The target was the Bacteriophage Gp15 protein from Eubacteriales.

Target sequence: MNPLYEKFPDYVEVRGRRCRIVTDFREWIKLSELLGMAGRLNGKVLDMVLDWYIDPPSSVTDGVYALQRFLAGAELYEIDGRSLEGNQGCGKPVYSFEHDARCIYSDFLRCYGIDLEQVPYMHWWKFLILFEGLPQDTETKERIYYRSVNLNEIKDKEERKRIKEIKKRIALPMRKSGPDDYQIGEFFG

Starting binder sequence: MPRPLTSDERAALWDAFEEAKDRLERAERRGEPPSPSLLRLIEELFDALQRAFAQRFRARRAQ

Structure prediction before any mutation:
């Protein structure tokens, strides 16, 4: 889609039918946390996840998939092959709305003049655009950059050591709950 | 009229469906033809999920 002239949707399509959803960014931050807590979507959170639908989908499984695509902004970015599986299967998380909340809040206020606490409504995709558009010299973007750097690709020993110390200071904690925490943490990076 | 499933029973159906889908994906990655019994299981779990959540959505809407 082209956000300069197309309206952000308040629906997802499930089996050819438009199903209206909640779209405020706060709800989608909460949904991203629900999915992160479980690692893999388990059935115990499924009831809560489907409550993001105002109009219930005709297919539960396709409905869950449609929410995951909306969370990732798949249509917004038109990234073929960057499905939730493709992006989530190999990387560690490079940001967290829980642990980076303070710098994200501060950077939105400083850079955009937007007090996220005072916004009555903001569409999730608008939030994604502004979040990804934060200047590179913000604390938020610096954390993302250094978390994403592969130390093995850095030839200079002194530079590698400097970046390793930065990564240690900004490291996201391992996720809670269950014997698979080490595997889950690896997939978020 | 089948009885409504509990939250735990809906969770079990979902987990079984996801596992069956993972089995199918692994077989496809190995170039193996899908087992007819696996395909039937996936279809049965899909249908059971649809029935379970249709009941839940109706109950939520009646409130």
């Amino acid at each position: 889609m082209n956000p300069l002239y197309e309206k952000f949707p308040d629906y997802v399509e499930v089996r050819g039918r438009r199903c209206r959803i909640v779209t405020d960014f706060r709800e989608w931050i909460k949904l991203s946390e629900l999915l992160g807590m479980a690692g893999r979507l388990n059935g115990k959170v499924l009831d809560m996840v489907l409550d993001w639908y105002i109009d219930p989908p005709s297919s539960v499984t396709d409905g869950v998939y449609a929410l995951q695509r909306f969370l990732a902004g798949a249509e917004l970015y038109e990234i073929d092959g960057r499905s939730l599986e493709g992006n989530q299967g190999c990387g560690k998380p490079v940001y967290s709305f829980e642990h980076d909340a303070r710098c994200i809040y501060s950077d939105f206020l400083r850079c955009y003049g937007i007090d996220l606490e005072q916004v009555p409504y903001m569409h999730w995709w608008k939030f994604l655009i502004l979040f990804e558009g934060l200047p590179q010299d913000t604390e938020t973007k610096e954390r993302i950059y250094y978390r994403s750097v592969n130390l093995n690709e850095i030839k200079d020993k002194e530079e590698r050591k400097r970046i390793k110390e930065i990564k240690k200071r900004i490291a996201l904690p391992m996720r809670k709950s269950g014997p698979d925490d080490y595997q889950i943490g690896e997939f978020f990076g | 009229m089948p009885r409504p499933l509990t939250s735990d029973e809906r969770a079990a159906l979902w987990d079984a469906f996801e596992e069956a889908k993972d089995r199918l994906e692994r077989a496809e990655r190995r170039g193996e033809p899908p087992s007819p019994s696996l395909l039937r299981l996936i279809e049965e779990l899909f249908d059971a999920l649809q029935r379970a959540f249709a009941q839940r959505f109706r109950a939520r809407r009646a409130q």

Every structure and every effect on binding described here was computed, not measured.

## Variant 1: A11D and E18Y

In the binder's first helix, Ala11 rested against target Gly43, while Glu18 only grazed target Arg40. Set against the starting design, the A11D/E18Y variant was predicted to bind far more weakly. It had no reliable bound position. Aspartate may have crowded the close approach to the glycine, but either replacement could have been responsible.

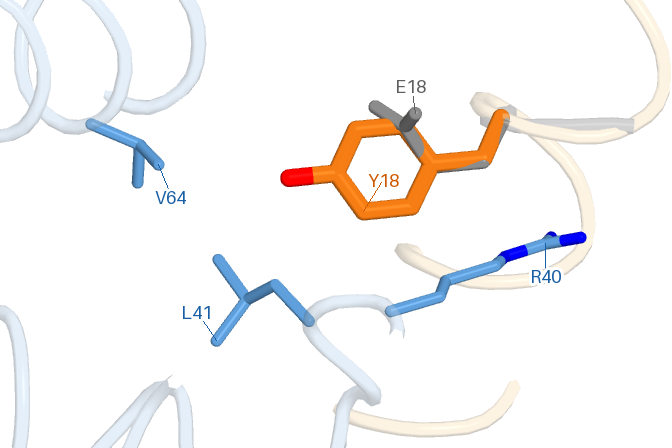
E18Y laid onto the earlier pose, with the old side chain gray, the new one orange, and target Arg40, Leu41 and Val64 blue. In every panel, a dashed line is a polar contact in that particular model; some don't hold up in repeat predictions, and the text doesn't count them.

## Variant 2: E18R

E18R alone reversed the charge of the binder glutamate beside target Arg40. The model indicated a weaker interface. The binder could not be placed confidently, so repulsion between the two arginines was only a plausible inference.

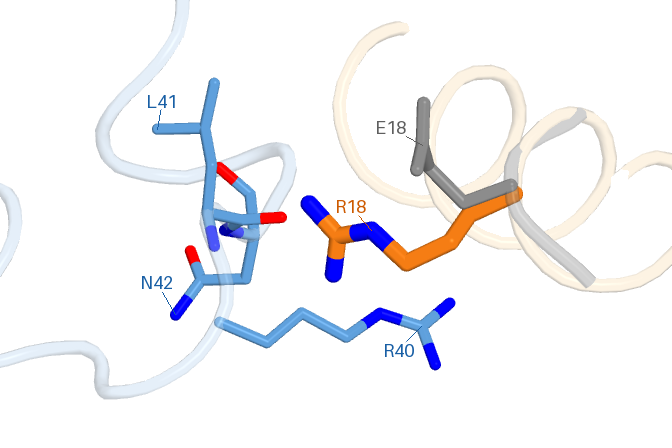
E18R laid onto the earlier pose, near target Arg40, Leu41 and Asn42.

## Variant 3: A11H

A11H put a ring where the binder's alanine methyl had met target Gly43. Predicted affinity declined, and no dependable pose emerged. Because glycine lacks a side chain, a neighboring helix can approach closely, probably leaving too little room for histidine.

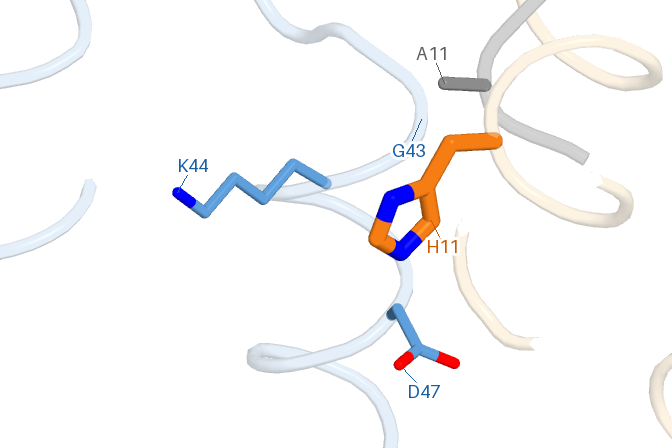
A11H beside target Gly43, Lys44 and Asp47.

## Variant 4: W14R and F53I

These replacements removed two binder aromatics. Trp14 hydrogen-bonded to the target's Leu41 backbone and contacted its Leu41, Asn42, Gly43, Leu46, Thr61 and Val64. Phe53, in the second helix, covered target Leu46, Asp47, Leu50 and Val60.

Computed binding was far inferior to that of the incumbent, still the starting design. No arrangement was convincing. Losing both rings probably uncovered a largely hydrophobic patch, though their contributions could not be separated.

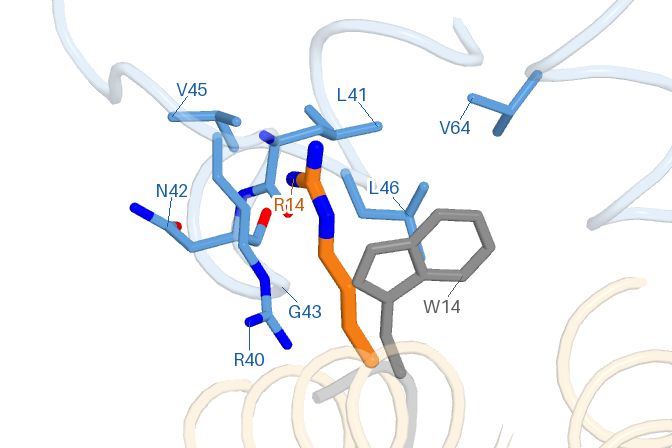
W14R laid onto the earlier pose, among target Leu41, Gly43, Leu46 and Val64.

## Variant 5: W14M

W14M changed only the binder tryptophan lying among target Leu41, Leu46 and Val64. The modelled interface weakened, with no trustworthy pose. Methionine is hydrophobic, but it offers neither a broad, flat surface nor a ring NH to donate a hydrogen bond, and either loss may have mattered.

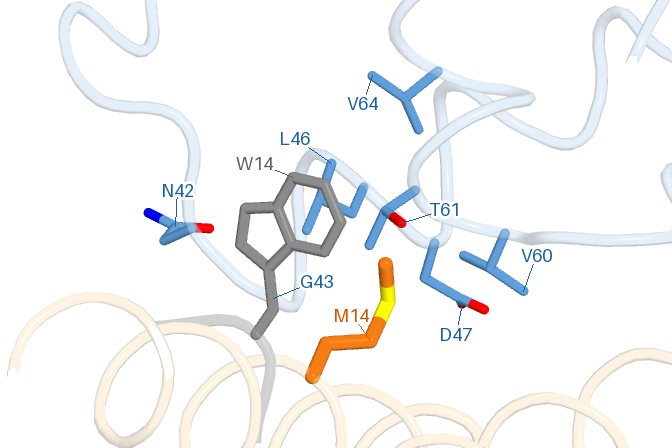
W14M among target Gly43, Leu46, Thr61 and Val64.

## Variant 6: Q50S

Gln50, in the binder's second helix, hydrogen-bonded to the target backbone at Ser58 and Val60 and lay against target Ser59 and Val60. With Q50S, expected affinity fell. The placement was uncertain, but serine may have been too short to reach that backbone.

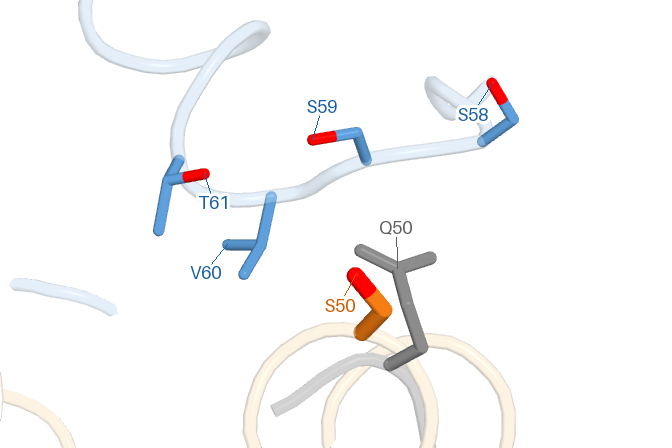
Q50S near target Ser58, Ser59 and Val60.

## Variant 7: F46E

F46E made an acid of the binder's second-helix phenylalanine that leaned on target Thr61. Predicted binding was far superior, and this variant became the incumbent.

Glu46 hardly reached Thr61, and binder Gln50 lost its packing against target Ser59 and Val60, so the contacts did not explain the gain. A carboxylate might suit this spot because the target's positively charged Arg15 lay nearby.

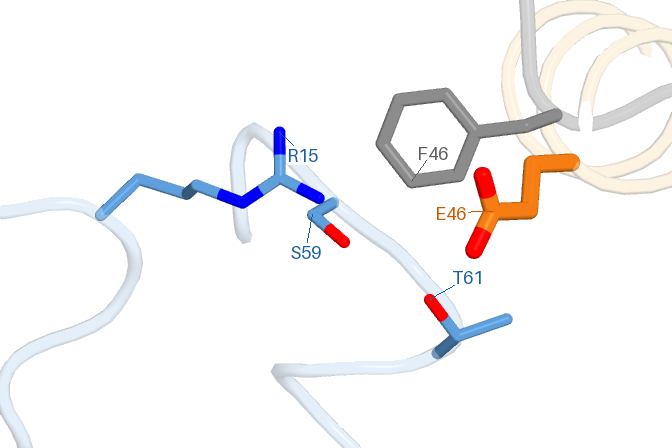
F46E with target Arg15, Ser59 and Thr61.

## Variant 8: S7N and E46T

Ser7, early in the binder's first helix, hydrogen-bonded to target Asp47, while the newly adopted Glu46 skimmed target Thr61. In the model, S7N with E46T weakened the interface.

Asn7 scarcely touched Asp47, although Thr46 settled against Thr61. Either the lost hydrogen bond or the lost negative charge could have outweighed that extra packing.

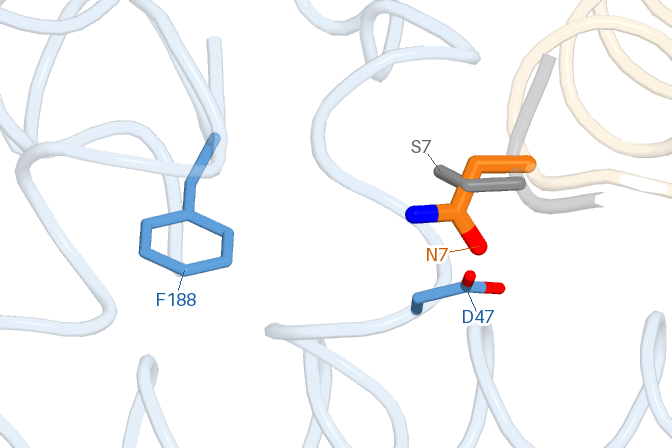
S7N with target Asp47 and Phe188.

## Variant 9: W14L

In the incumbent, Trp14 still bonded to the target's Leu41 backbone and touched its Leu41, Gly43, Leu46, Thr61 and Val64. For W14L, predicted affinity dropped sharply. No pose could be trusted. Like methionine, leucine probably covered too little surface, and its side chain could not supply the hydrogen bond.

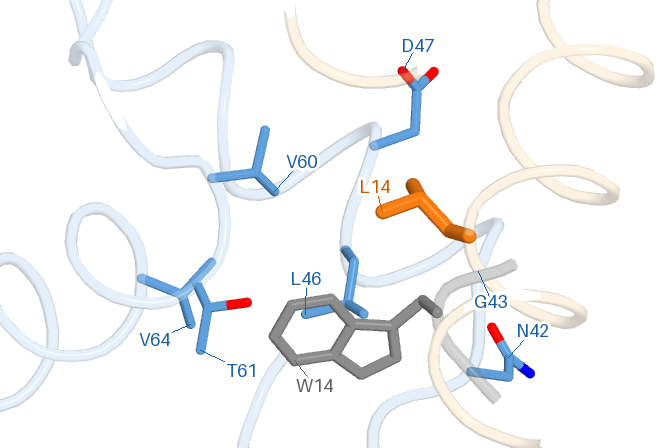
W14L among target Gly43, Leu46, Thr61 and Val64.

## Variant 10: W14M alongside Glu46

W14M removed those same tryptophan interactions, now from a binder carrying F46E. Compared with the incumbent, its computed binding was much poorer.

Met14 reached only target Gly43 and Leu46, and binder Phe53 lost contact with target Leu46. Binder Glu46 gained a salt bridge to target Arg15, and binder Gln50 regained target Ser59, but these apparently could not make up for the missing ring.

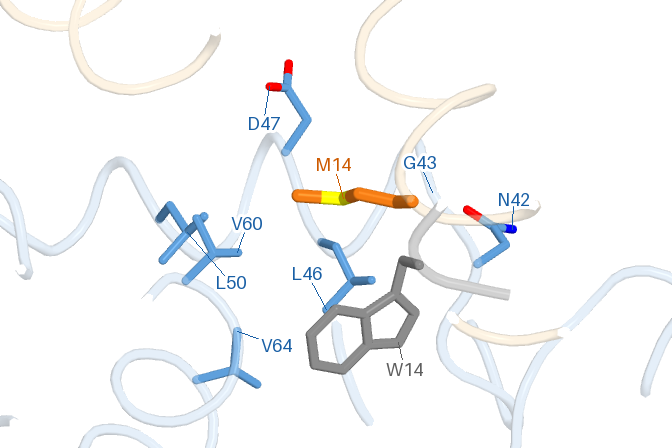
W14M with target Gly43, Leu46, Val60 and Val64.

## Variant 11: D8N

D8N neutralized a first-helix binder aspartate that had no consistent target partner. The model left the interface about as strong as before, and the replacement was not kept. Asn8 also found no lasting contact, suggesting that this charge mattered little.

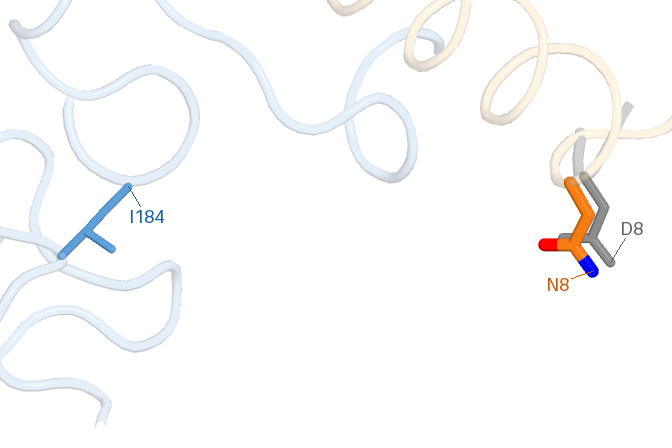
D8N with target Ile184.

## Variant 12: D15E and E18N

Binder Asp15 hydrogen-bonded to the target's Gly43 backbone, and binder Glu18, a helical turn away, brushed target Arg40 and Leu41. With D15E and E18N together, predicted affinity held steady, and the incumbent stayed.

Glu15 preserved the hydrogen bond, while Asn18 lay against Arg40. Both sites seemed to tolerate modest polar changes, although opposing effects could have cancelled.

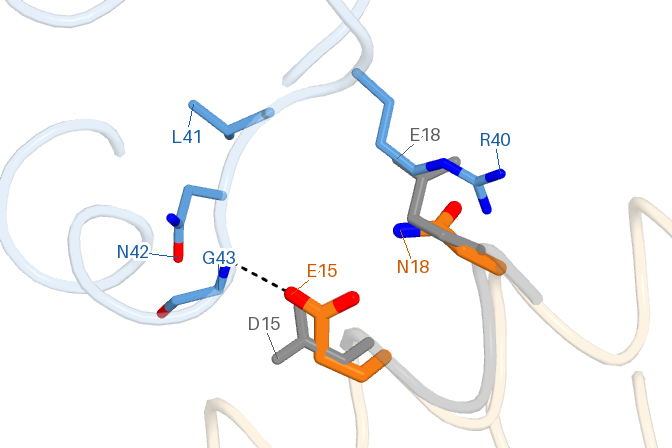
D15E and E18N beside target Arg40, Leu41 and Gly43.

## Variant 13: E46D

E46D shortened the binder acid at the edge of target Thr61. Its computed binding was indistinguishable from the incumbent's, so Glu46 remained.

Asp46 formed a salt bridge with target Arg15 and both touched and hydrogen-bonded to Thr61. Binder Ala11 also met target Lys44, while binder Glu18 contacted target Arg40 and hydrogen-bonded to target Tyr65. These additions brought no predicted advantage, suggesting that negative charge at binder position 46 mattered more than exact geometry.

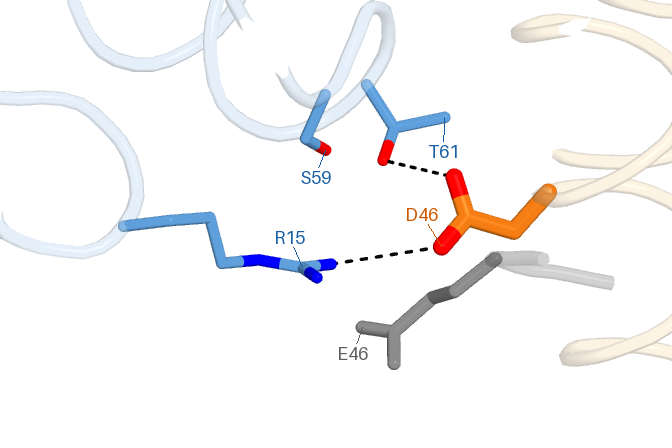
E46D with target Arg15, Ser59 and Thr61.

## Variant 14: Q50N

Q50N trimmed a methylene from the binder glutamine that hydrogen-bonded to the target's Val60 backbone. The modelled interface strengthened, and Q50N joined F46E in the incumbent.

Asn50 kept the bond, and binder Trp14 gained contact with target Val60. The shorter amide may have allowed a snugger fit with less flexibility to lose on binding, while retaining a reach that serine lacked.

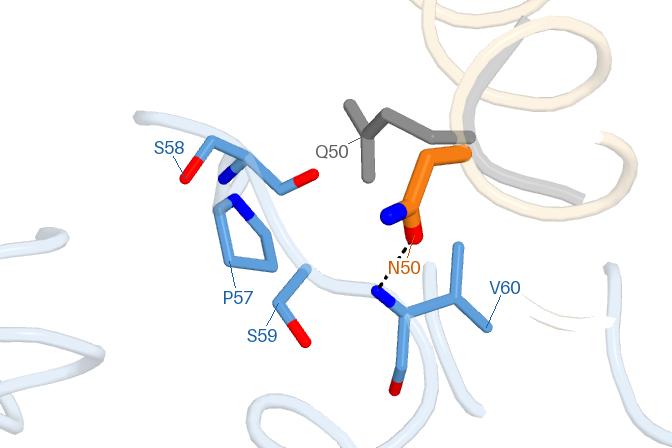
Q50N near target Pro57, Ser58, Ser59 and Val60.

## Variant 15: E19I and L49D

Glu19, in the binder's first helix, lightly touched target Arg40, and Leu49, in its second, sat against target Val60. For the E19I/L49D variant, expected affinity fell steeply. There was no credible pose to inspect. Pressing a charge against valine would be costly because the acid must shed water, but E19I may also have contributed.

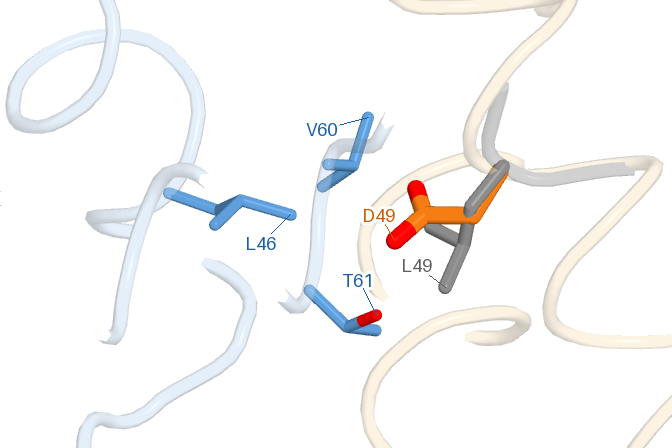
L49D laid onto the earlier pose, near target Leu46, Val60 and Thr61.

## Variant 16: E18M and R56A

In the incumbent, Glu18 now lay against target Arg40 and formed a salt bridge with it. Arg56, in the binder's second helix, paired with target Asp47 and Asp51. According to the model, E18M with R56A weakened the interface.

Met18 only grazed Arg40, and Ala56 had no steady partner. Binder Trp14 traded target Val64 for Asn42, while binder Glu46 gained a bridge to target Arg15. Leaving the target's two aspartates without that arginine was a likely cost, though R56A was never tested alone.

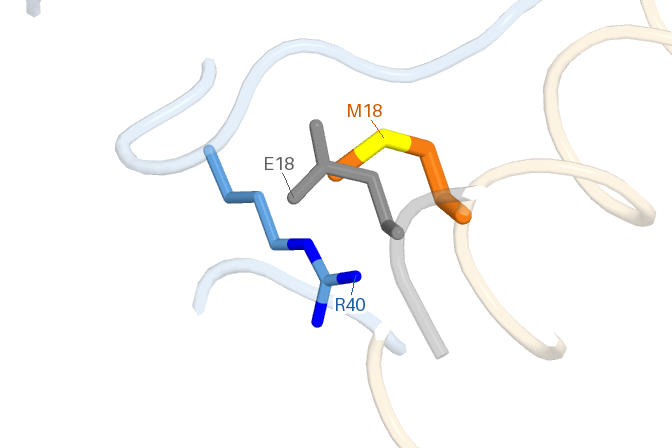
E18M beside target Arg40.

## Variant 17: F17L and E18Q

These replacements changed neighbors in the binder's first helix: Phe17, which rested on target Thr61, and Glu18, which paired with target Arg40. Against the incumbent, predicted binding was superior, and both were kept.

Leu17 scarcely met Thr61, Gln18 had no persistent contact, and binder Trp14 lost its contact with Thr61. These losses did not explain the improvement, and neither replacement could be credited alone. The salt bridge from position 18 appeared dispensable.

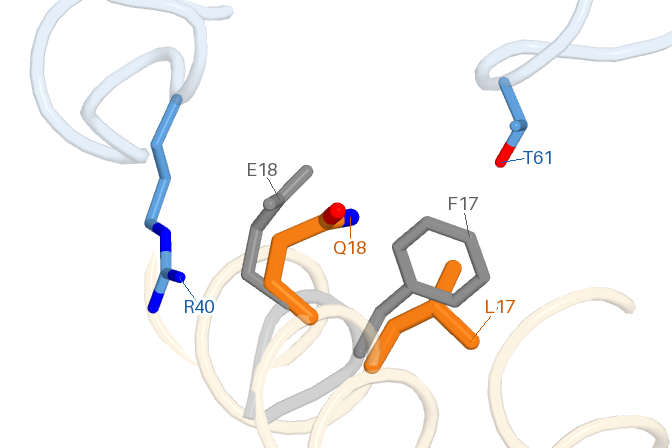
F17L and E18Q with target Arg40 and Thr61.

## What the predictions favored

The best design carried F17L, E18Q, F46E and Q50N. It had a confidently modelled interface and was predicted to bind far better than the start.

Final binder sequence: MPRPLTSDERAALWDALQEAKDRLERAERRGEPPSPSLLRLIEELEDALNRAFAQRFRARRAQ

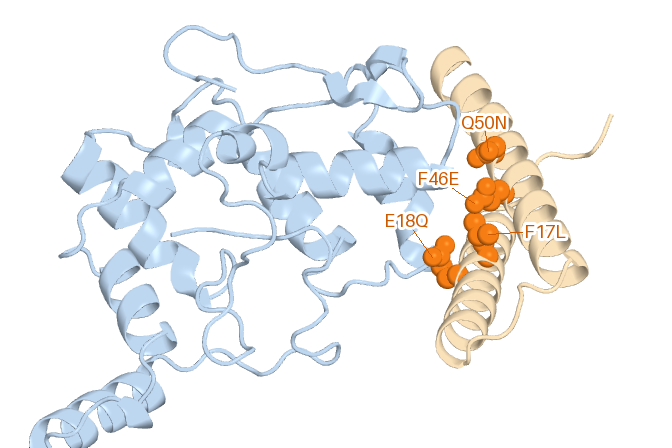
The final complex, with the target pale blue, the binder pale orange, and side chains that differ from the start as orange spheres.

The predictions favored a hydrophobic center built on binder Trp14, which covered target Leu41, Gly43, Leu46, Val60 and Val64 and bonded to the Leu41 backbone. Binder Leu49, Phe53 and Phe57 extended that surface, though none was changed alone. Around it, the preferred binder residues were a small alanine at 11, an acid at 46, and a short amide at 50 to reach the target's Val60 backbone.

The best design also retained a polar rim, whose individual contributions were not isolated. Binder Ser7, Arg10 and Arg56 met target Asp47, and binder Arg56 and Arg60 paired with target Asp51. Binder Asp15 bonded to the target's Gly43 backbone, and binder Asp22 paired with target Arg40. Leucine and glutamine at binder positions 17 and 18 were favored as a pair.

Within the binder, the predictions argued against replacing Trp14, adding bulk at 11, and using arginine at 18, phenylalanine at 46 or serine at 50. More tentatively, since the evidence came from paired replacements, they discouraged an acid at 49 and the loss of Ser7, Phe53 or Arg56.